Designing a nanobody against an Imperialibacter 8-oxo-dGTP diphosphatase

Target sequence: MLSVVCAIIISGSKILVTKRPAHKKEGLKWEFPGGKVEPGETEQEALTREIREELSIEVSPTEKIGTVSIEVPRIDLTAWNCRWISGDVHLTEHLAFDWVDFNNMEALELSRADVLLIPQIKSYIEDFVS

Starting nanobody sequence: QVQLQESGGGLVQPGGSLRLSCAASGSIGSIHKMGWYRQTPGNQRELVATIRSDGRIKYADSLKGRFTISRENAENTVYLQMNSLKPEDTAIYYCKYIITLSNGQLVPYWGQGTQVTVSS

Structure prediction before any mutation:
């Protein structure tokens, strides 16, 4: 089983999304940035590392939003609210980034696992900001 | 940074009452929302009640009428009055504050939790 984490970075009503490289599985689809949890890391440590590597910014994971699982291959994907501490976005592997209103996430062509997170993320953000 | 300290938990008989308190200290800044959550073994943390800085209150549907959330503005303290307690209310109760930073970001802070046990 593979443990994957992703960052939900919120600005106003918008969430940061990134576009996957064409050569990877589900290439050219959008995703919430993140990656695999490595041996010896906590989920929070993995997220901080992945976001620094991929976006060149410092974030601090604050609380878990939710988890979804897919079975083939077996993956648990956990979303975390992440506080933006410092830096400006500079992509190292993604093709693009964008800020999307959380009410309009269904309009994006998101990767399979990320689509499953949408209900939990919307519910969380509605409660968090209201 | 913000530190949260819960108090008021303990053992109580069914039908009894408890009042939980959560005091915030440190660089509190602007409070957006305060609240209480609870967690039973093997389950996810669930909402109990929240109160916004503008006074708007929300309760979990299953707890209506028995629990009351309130706040003390001068001391950055939120309370949970729990009446008519039942064994199923046994849980660890956590307070949560959501703080607005100067740049507009909302940041959640959690307390360490206080045990409430309702047992005959």
């Amino acid at each position: 089983m593979l443990s994957v984490v992703c960052a939900i970075i919120i600005s106003g009503s918008k969430i940061l999304v990134t576009k996957r490289p064409a050569h990877k599985k589900e290439g050219l689809k959008w995703e919430f940035p993140g990656g695999k949890v490595e041996p010896g890391e906590t989920e929070q440590e993995a997220l901080t590392r992945e976001i620094r590597e991929e976006l060149s910014i410092e974030v601090s994971p604050t609380e878990k939003i939710g988890t979804v699982s897919i079975e083939v291959p077996r993956i648990d994907l956990t979303a975390w609210n992440c506080r933006w501490i410092s830096g400006d976005v500079h992509l190292t592997e993604h093709l693009a980034f964008d800020w999307v209103d959380f009410n309009n996430m269904e309009a994006l062509e998101l990767s399979r696992a990320d689509v499953l997170l949408i209900p939990q993320i919307k519910s969380y953000i509605e409660d968090f900001v209201s | 940074q913000v530190q949260l300290q819960e108090s008021g938990g303990g053992l109580v008989q069914p039908g009894g009452s408890l009042r939980l308190s959560c005091a915030a200290s440190g660089s509190i800044g602007s409070i957006h929302k305060m609240g209480w959550y609870r967690q039973t073994p093997g389950n996810q943390r669930e909402l109990v009640a929240t109160i916004r800085s503008d006074g708007r209150i929300k309760y979990a549907d299953s707890l209506k009428g028995r629990f009351t959330i309130s706040r003390e503005n001068a001391e950055n303290t939120v309370y949970l009055q729990m009446n008519s307690l039942k064994p199923e209310d046994t849980a660890i109760y956590y307070c949560k504050y959501i703080i607005t930073l100067s740049n507009g970001q909302l940041v959640p802070y959690w307390g360490q939790g206080t045990q409430v046990t309702v047992s005959s």

The site combines the target's C-terminal helix, which carries D127, F128 and V129 and leads into S130, with nearby strands bearing T62, E63, R83 and W84. Numbering is sequential along each chain, without an antibody numbering scheme. All structures and binding effects here are predictions, not laboratory measurements. Every change is to the binder, and each design is compared with the parent, the best design so far.

Q: What do H32Y in CDR1, R52T in CDR2 and L106E in CDR3 do together?

A: The modelled interface deteriorates sharply. In the parent, H32 and R52 hydrogen-bond to the backbone of target V129 and S130 respectively, and L106 rests against target F128 and V129. Burying glutamate there could be costly, but no reliable complex emerges to test that idea.

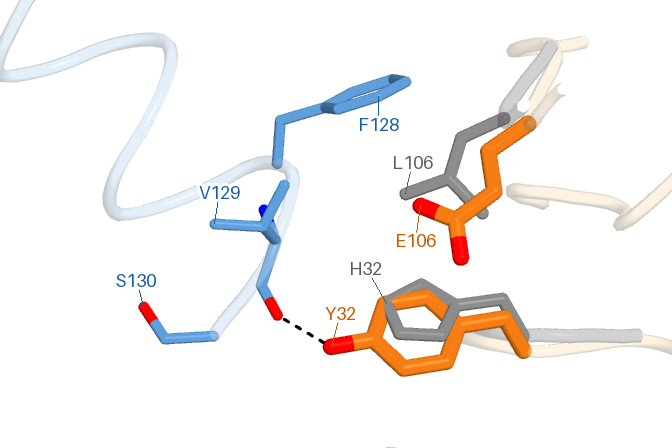
H32Y and L106E near target F128, V129 and S130, with old side chains gray, new ones orange and target residues blue. The close-ups each come from a single predicted structure, whose polar contacts are dashed; the discussion ignores those that don't recur across predictions.

Q: How does L106F fare alone?

A: It is computed to be unfavorable. Phenylalanine touches target F128 and V129 just as leucine does, so the contacts do not explain the loss.

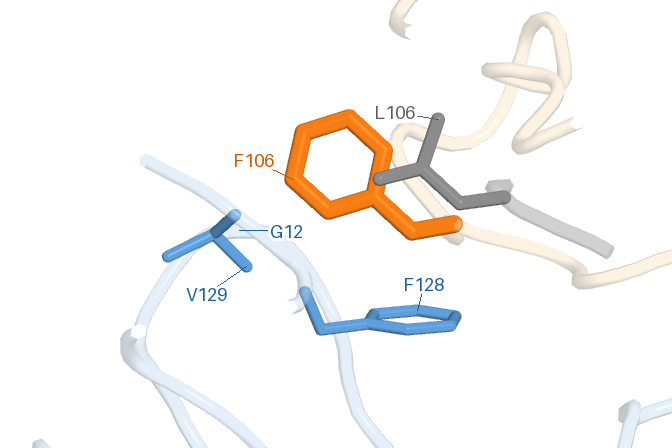
L106F with target G12, F128 and V129.

Q: What follows from R56T in CDR2 with L101V and P108N in CDR3?

A: The modelled interaction gets much weaker. In the parent, R56 grazes target S130, L101 lies against target R83, and P108 sits on target T62, E63 and F128. Losing proline may loosen the loop, though the new placement is too uncertain to tell.

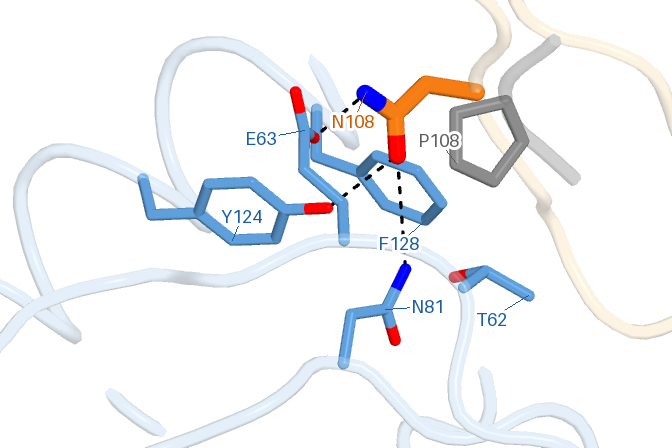
P108N with target T62, E63, N81, Y124 and F128.

Q: What about K96R, L106T and P108V, all in CDR3?

A: The set is computed to be strongly unfavorable. R96 keeps the salt bridge to target E63 and adds one to D127. T106 and V108 form backbone hydrogen bonds, to target I10 and to T62 and N81 respectively, but 106 leaves target V129 and 108 stops packing on T62. The new polar contacts may not repay the lost packing.

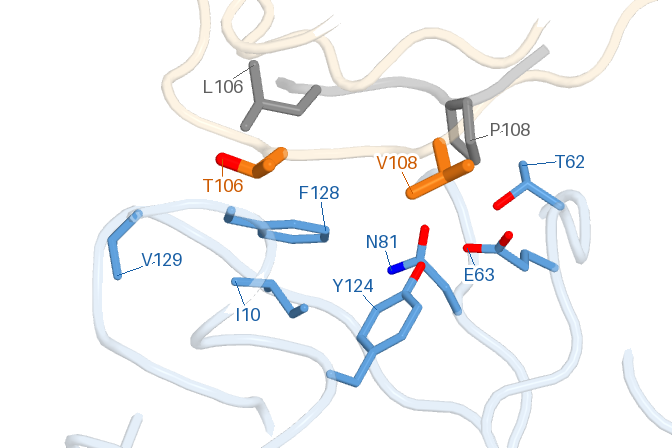
P108V and L106T with target I10, T62, E63, N81, F128 and V129.

Q: How does H32Y combine with I99V and Q105L in CDR3?

A: The modelled interface deteriorates greatly. The parent's I99 has no steady partner, while Q105 lies against target W84 and hydrogen-bonds to its backbone. A leucine side chain cannot make that bond, but without a dependable pose the cause stays open.

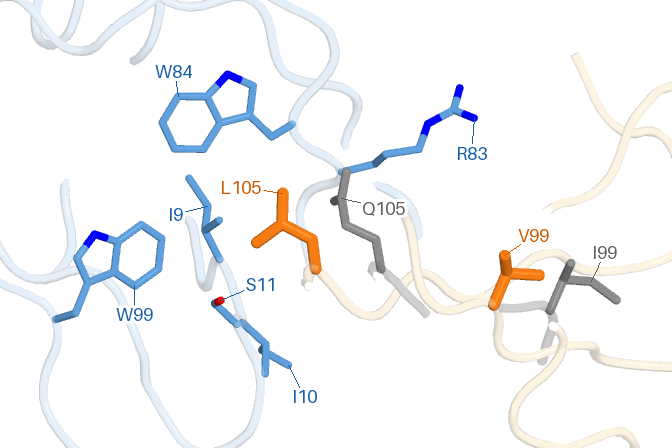
Q105L and I99V with target I10, S11, R83 and W84.

Q: What happens with I98L, L101M and P108Y in CDR3?

A: The modelled interaction gets far weaker. The parent's I98 and P108 both touch target F128, and L101 meets target R83. Reshaping them together could spoil the fit, although the binder cannot be placed with any certainty.

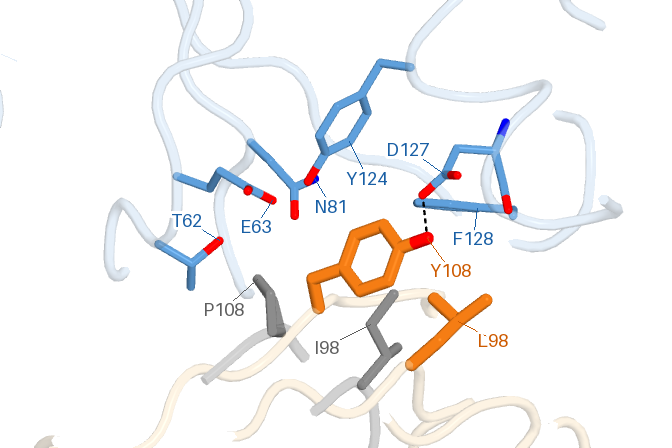
P108Y and I98L with target T62, E63, D127 and F128.

Q: What does I98L do by itself?

A: It is computed to be highly unfavorable. Leucine still touches target F128, but binder H32 and K33 lose hydrogen bonds to the backbone of target V129 and S130, and L106 comes away from V129. Moving the side chain's branch point seems to disturb how the helix end is held.

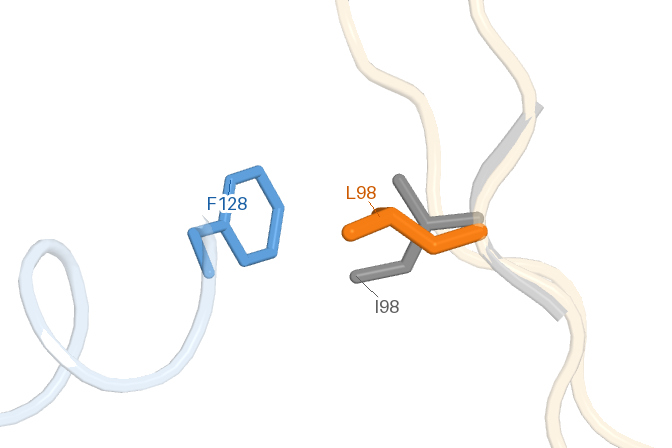
I98L with target F128.

Q: And I98L alongside R56Y and P108L?

A: The modelled interface deteriorates severely, and no trustworthy pose results. The changed positions face target S130, F128 and the T62–E63 strand in the parent. I98L is damaging alone, so little can be concluded about its companions.

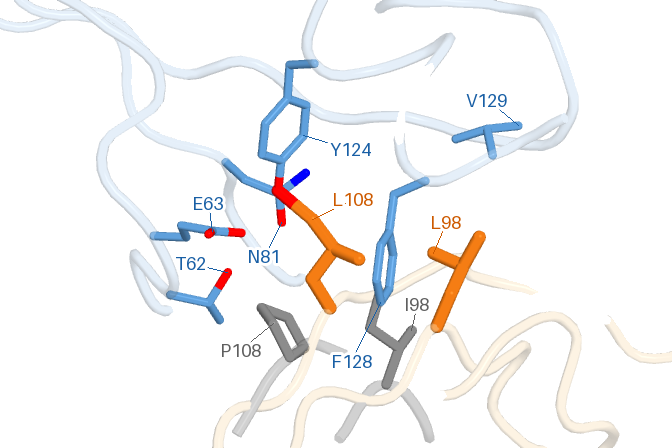
P108L and I98L with target T62, E63, F128 and V129.

Q: What comes of I98N, Q105N and L106F?

A: The modelled interface improves, and this design becomes the parent. N98 stays against target F128 and adds a hydrogen bond to its backbone. N105 gives up packing on target W84 but bonds to the backbone of both W84 and I10. F106 extends its packing to target I10 and I125 and makes a backbone hydrogen bond to N81. Elsewhere, binder H32 trades its hydrogen bond for packing, K33 gains a salt bridge to target D127, and framework W110 releases target E63. Since L106F alone is unfavorable, the shorter polar neighbors may let its ring settle differently.

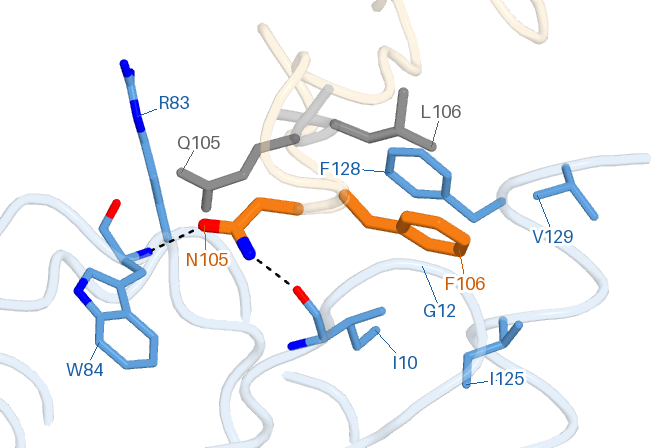
L106F and Q105N with target I10, W84, I125, F128 and V129.

Q: How do H32F, N98V and N105Q affect this parent?

A: The modelled interaction gets much weaker. F32 touches target V129 but no longer F128, V98 cannot hydrogen-bond to the F128 backbone, and Q105 keeps target W84 while losing I10. Binder N103 and G104 also lose backbone bonds to target S11 and G12, suggesting that the tip of CDR3 sits less securely.

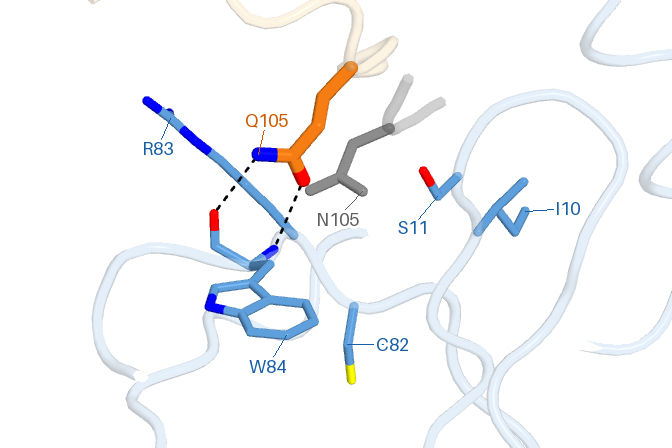
N105Q with target I10, S11, R83 and W84.

Q: What is the effect of K33T in CDR1 with N98S and F106L?

A: The combination is computed to be unfavorable. Uncharged T33 still bonds to the backbone of target D127 but loses the salt bridge and its hold on S130. S98 drops the hydrogen bond to target F128, and L106 no longer reaches target I125 or V129. These smaller side chains may fall short of their partners.

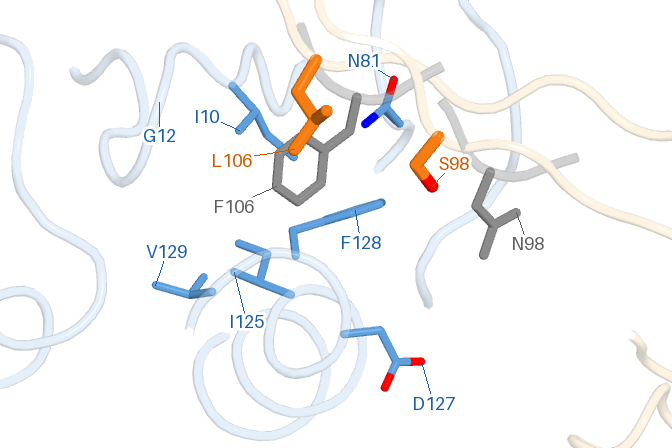
F106L and N98S with target I10, I125, D127, F128 and V129.

Q: How does H32F fare alone?

A: The modelled interaction gets stronger, and the change is carried forward. Like histidine, F32 lies against target F128 and V129, and its less polar ring plausibly suits them better. Binder F106 also gains a backbone hydrogen bond to target I10. The earlier loss involving H32F therefore probably traces to N98V, N105Q or both.

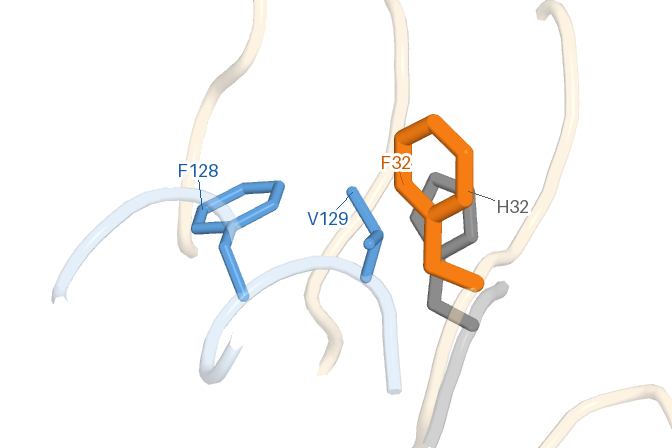
H32F with target F128 and V129.

Q: What results from S30R and F32G in CDR1 with I99V?

A: The modelled interface improves, and all three changes enter the parent. Serine has no steady partner, whereas R30 hydrogen-bonds to the backbone of target F128 and V129. G32 gives up the ring's packing, and position 99 only brushes F128 before and after. Binder K33 shifts from target S130 to pack on D127, and R52 bonds to the backbone of target E126. Arginine suits the free carbonyls at a helix end, and glycine may make room for it, though neither change is tested alone.

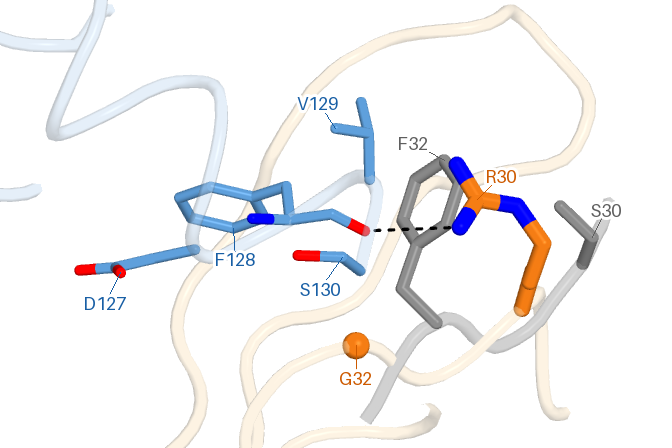
F32G and S30R with target D127, F128, V129 and S130.

Q: What do R30L, K33H and F106V do?

A: They are computed to be very unfavorable, and the binder shifts position. L30 loses its hold on the helix end, H33 touches target D127 without a salt bridge, and V106 keeps target I10 and F128 but misses F102 and I125. Lost charge and lost bulk may both contribute.

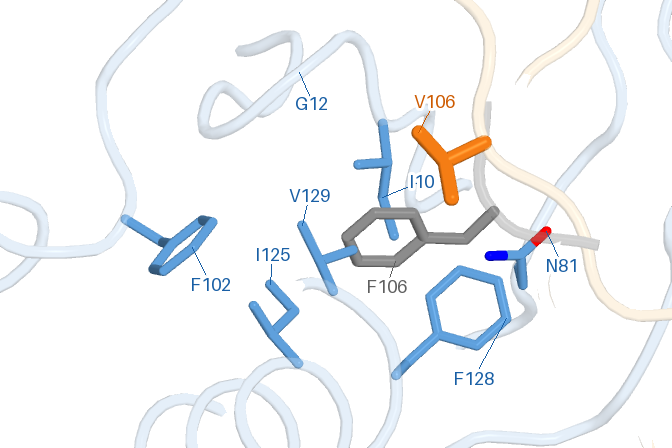
F106V with target I10, F102, I125, F128 and V129.

Q: What about G32R, K96R and V99L?

A: The modelled interaction gets weaker. R32 now lies against target V129, R96 keeps the salt bridge to target E63, and L99 still only brushes F128. Binder R30 loses its bond to target F128, and K33 returns toward S130, so the added bulk at 32 may crowd its neighbors.

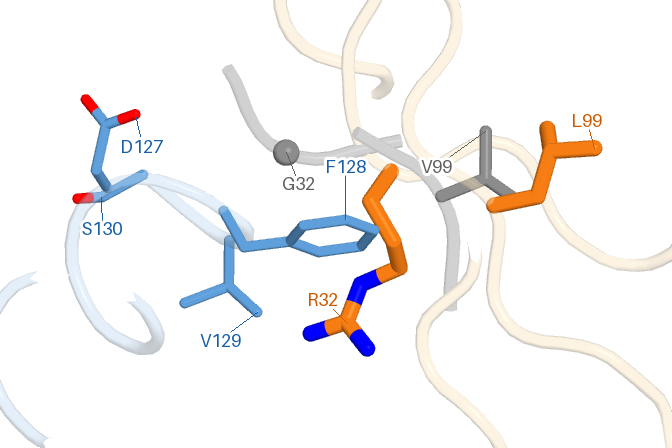
G32R and V99L with target D127, F128, V129 and S130.

The best design overall carries S30R, H32G, I98N, I99V, Q105N and L106F. It is predicted to bind far better than the start, with a confidently modelled interface.

Final sequence: QVQLQESGGGLVQPGGSLRLSCAASGSIGRIGKMGWYRQTPGNQRELVATIRSDGRIKYADSLKGRFTISRENAENTVYLQMNSLKPEDTAIYYCKYNVTLSNGNFVPYWGQGTQVTVSS

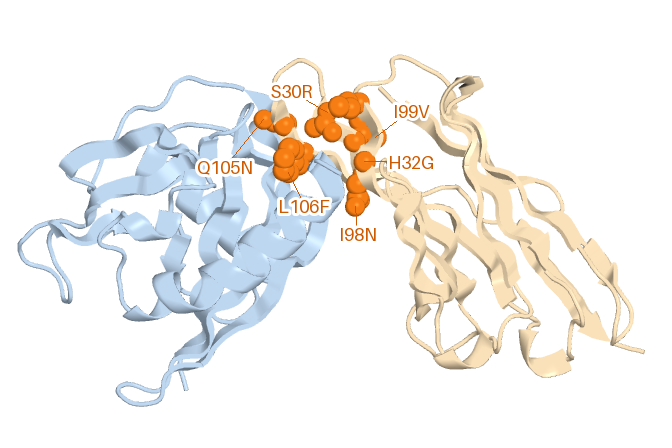
The final complex, target pale blue and binder pale orange, with side chains that differ from the start as orange spheres.

Against this target, the predictions favor positive, hydrogen-bonding side chains around the helix end. Binder R30 meets the backbone of target F128 and V129, K33 and R52 pair with target D127, and R56 with target E126. On the adjoining strand, target E63 pairs with binder K96.

In CDR3, they favor asparagine at 98 and 105 together with phenylalanine at 106. The asparagines bond to the target backbone, N98 at D127 and N105 at I10 and W84, while the ring packs among target I10, F102, I125 and F128. Binder V107 rests on target R83, and P108 on T62, E63 and F128. Position 32 can be glycine when R30 is present.

The clearest things to avoid are I98L and L106F as lone changes to the starting sequence. Designs that replace P108, remove K33, put arginine at 96 or shrink F106 also fare worse, though that evidence comes only from combined changes.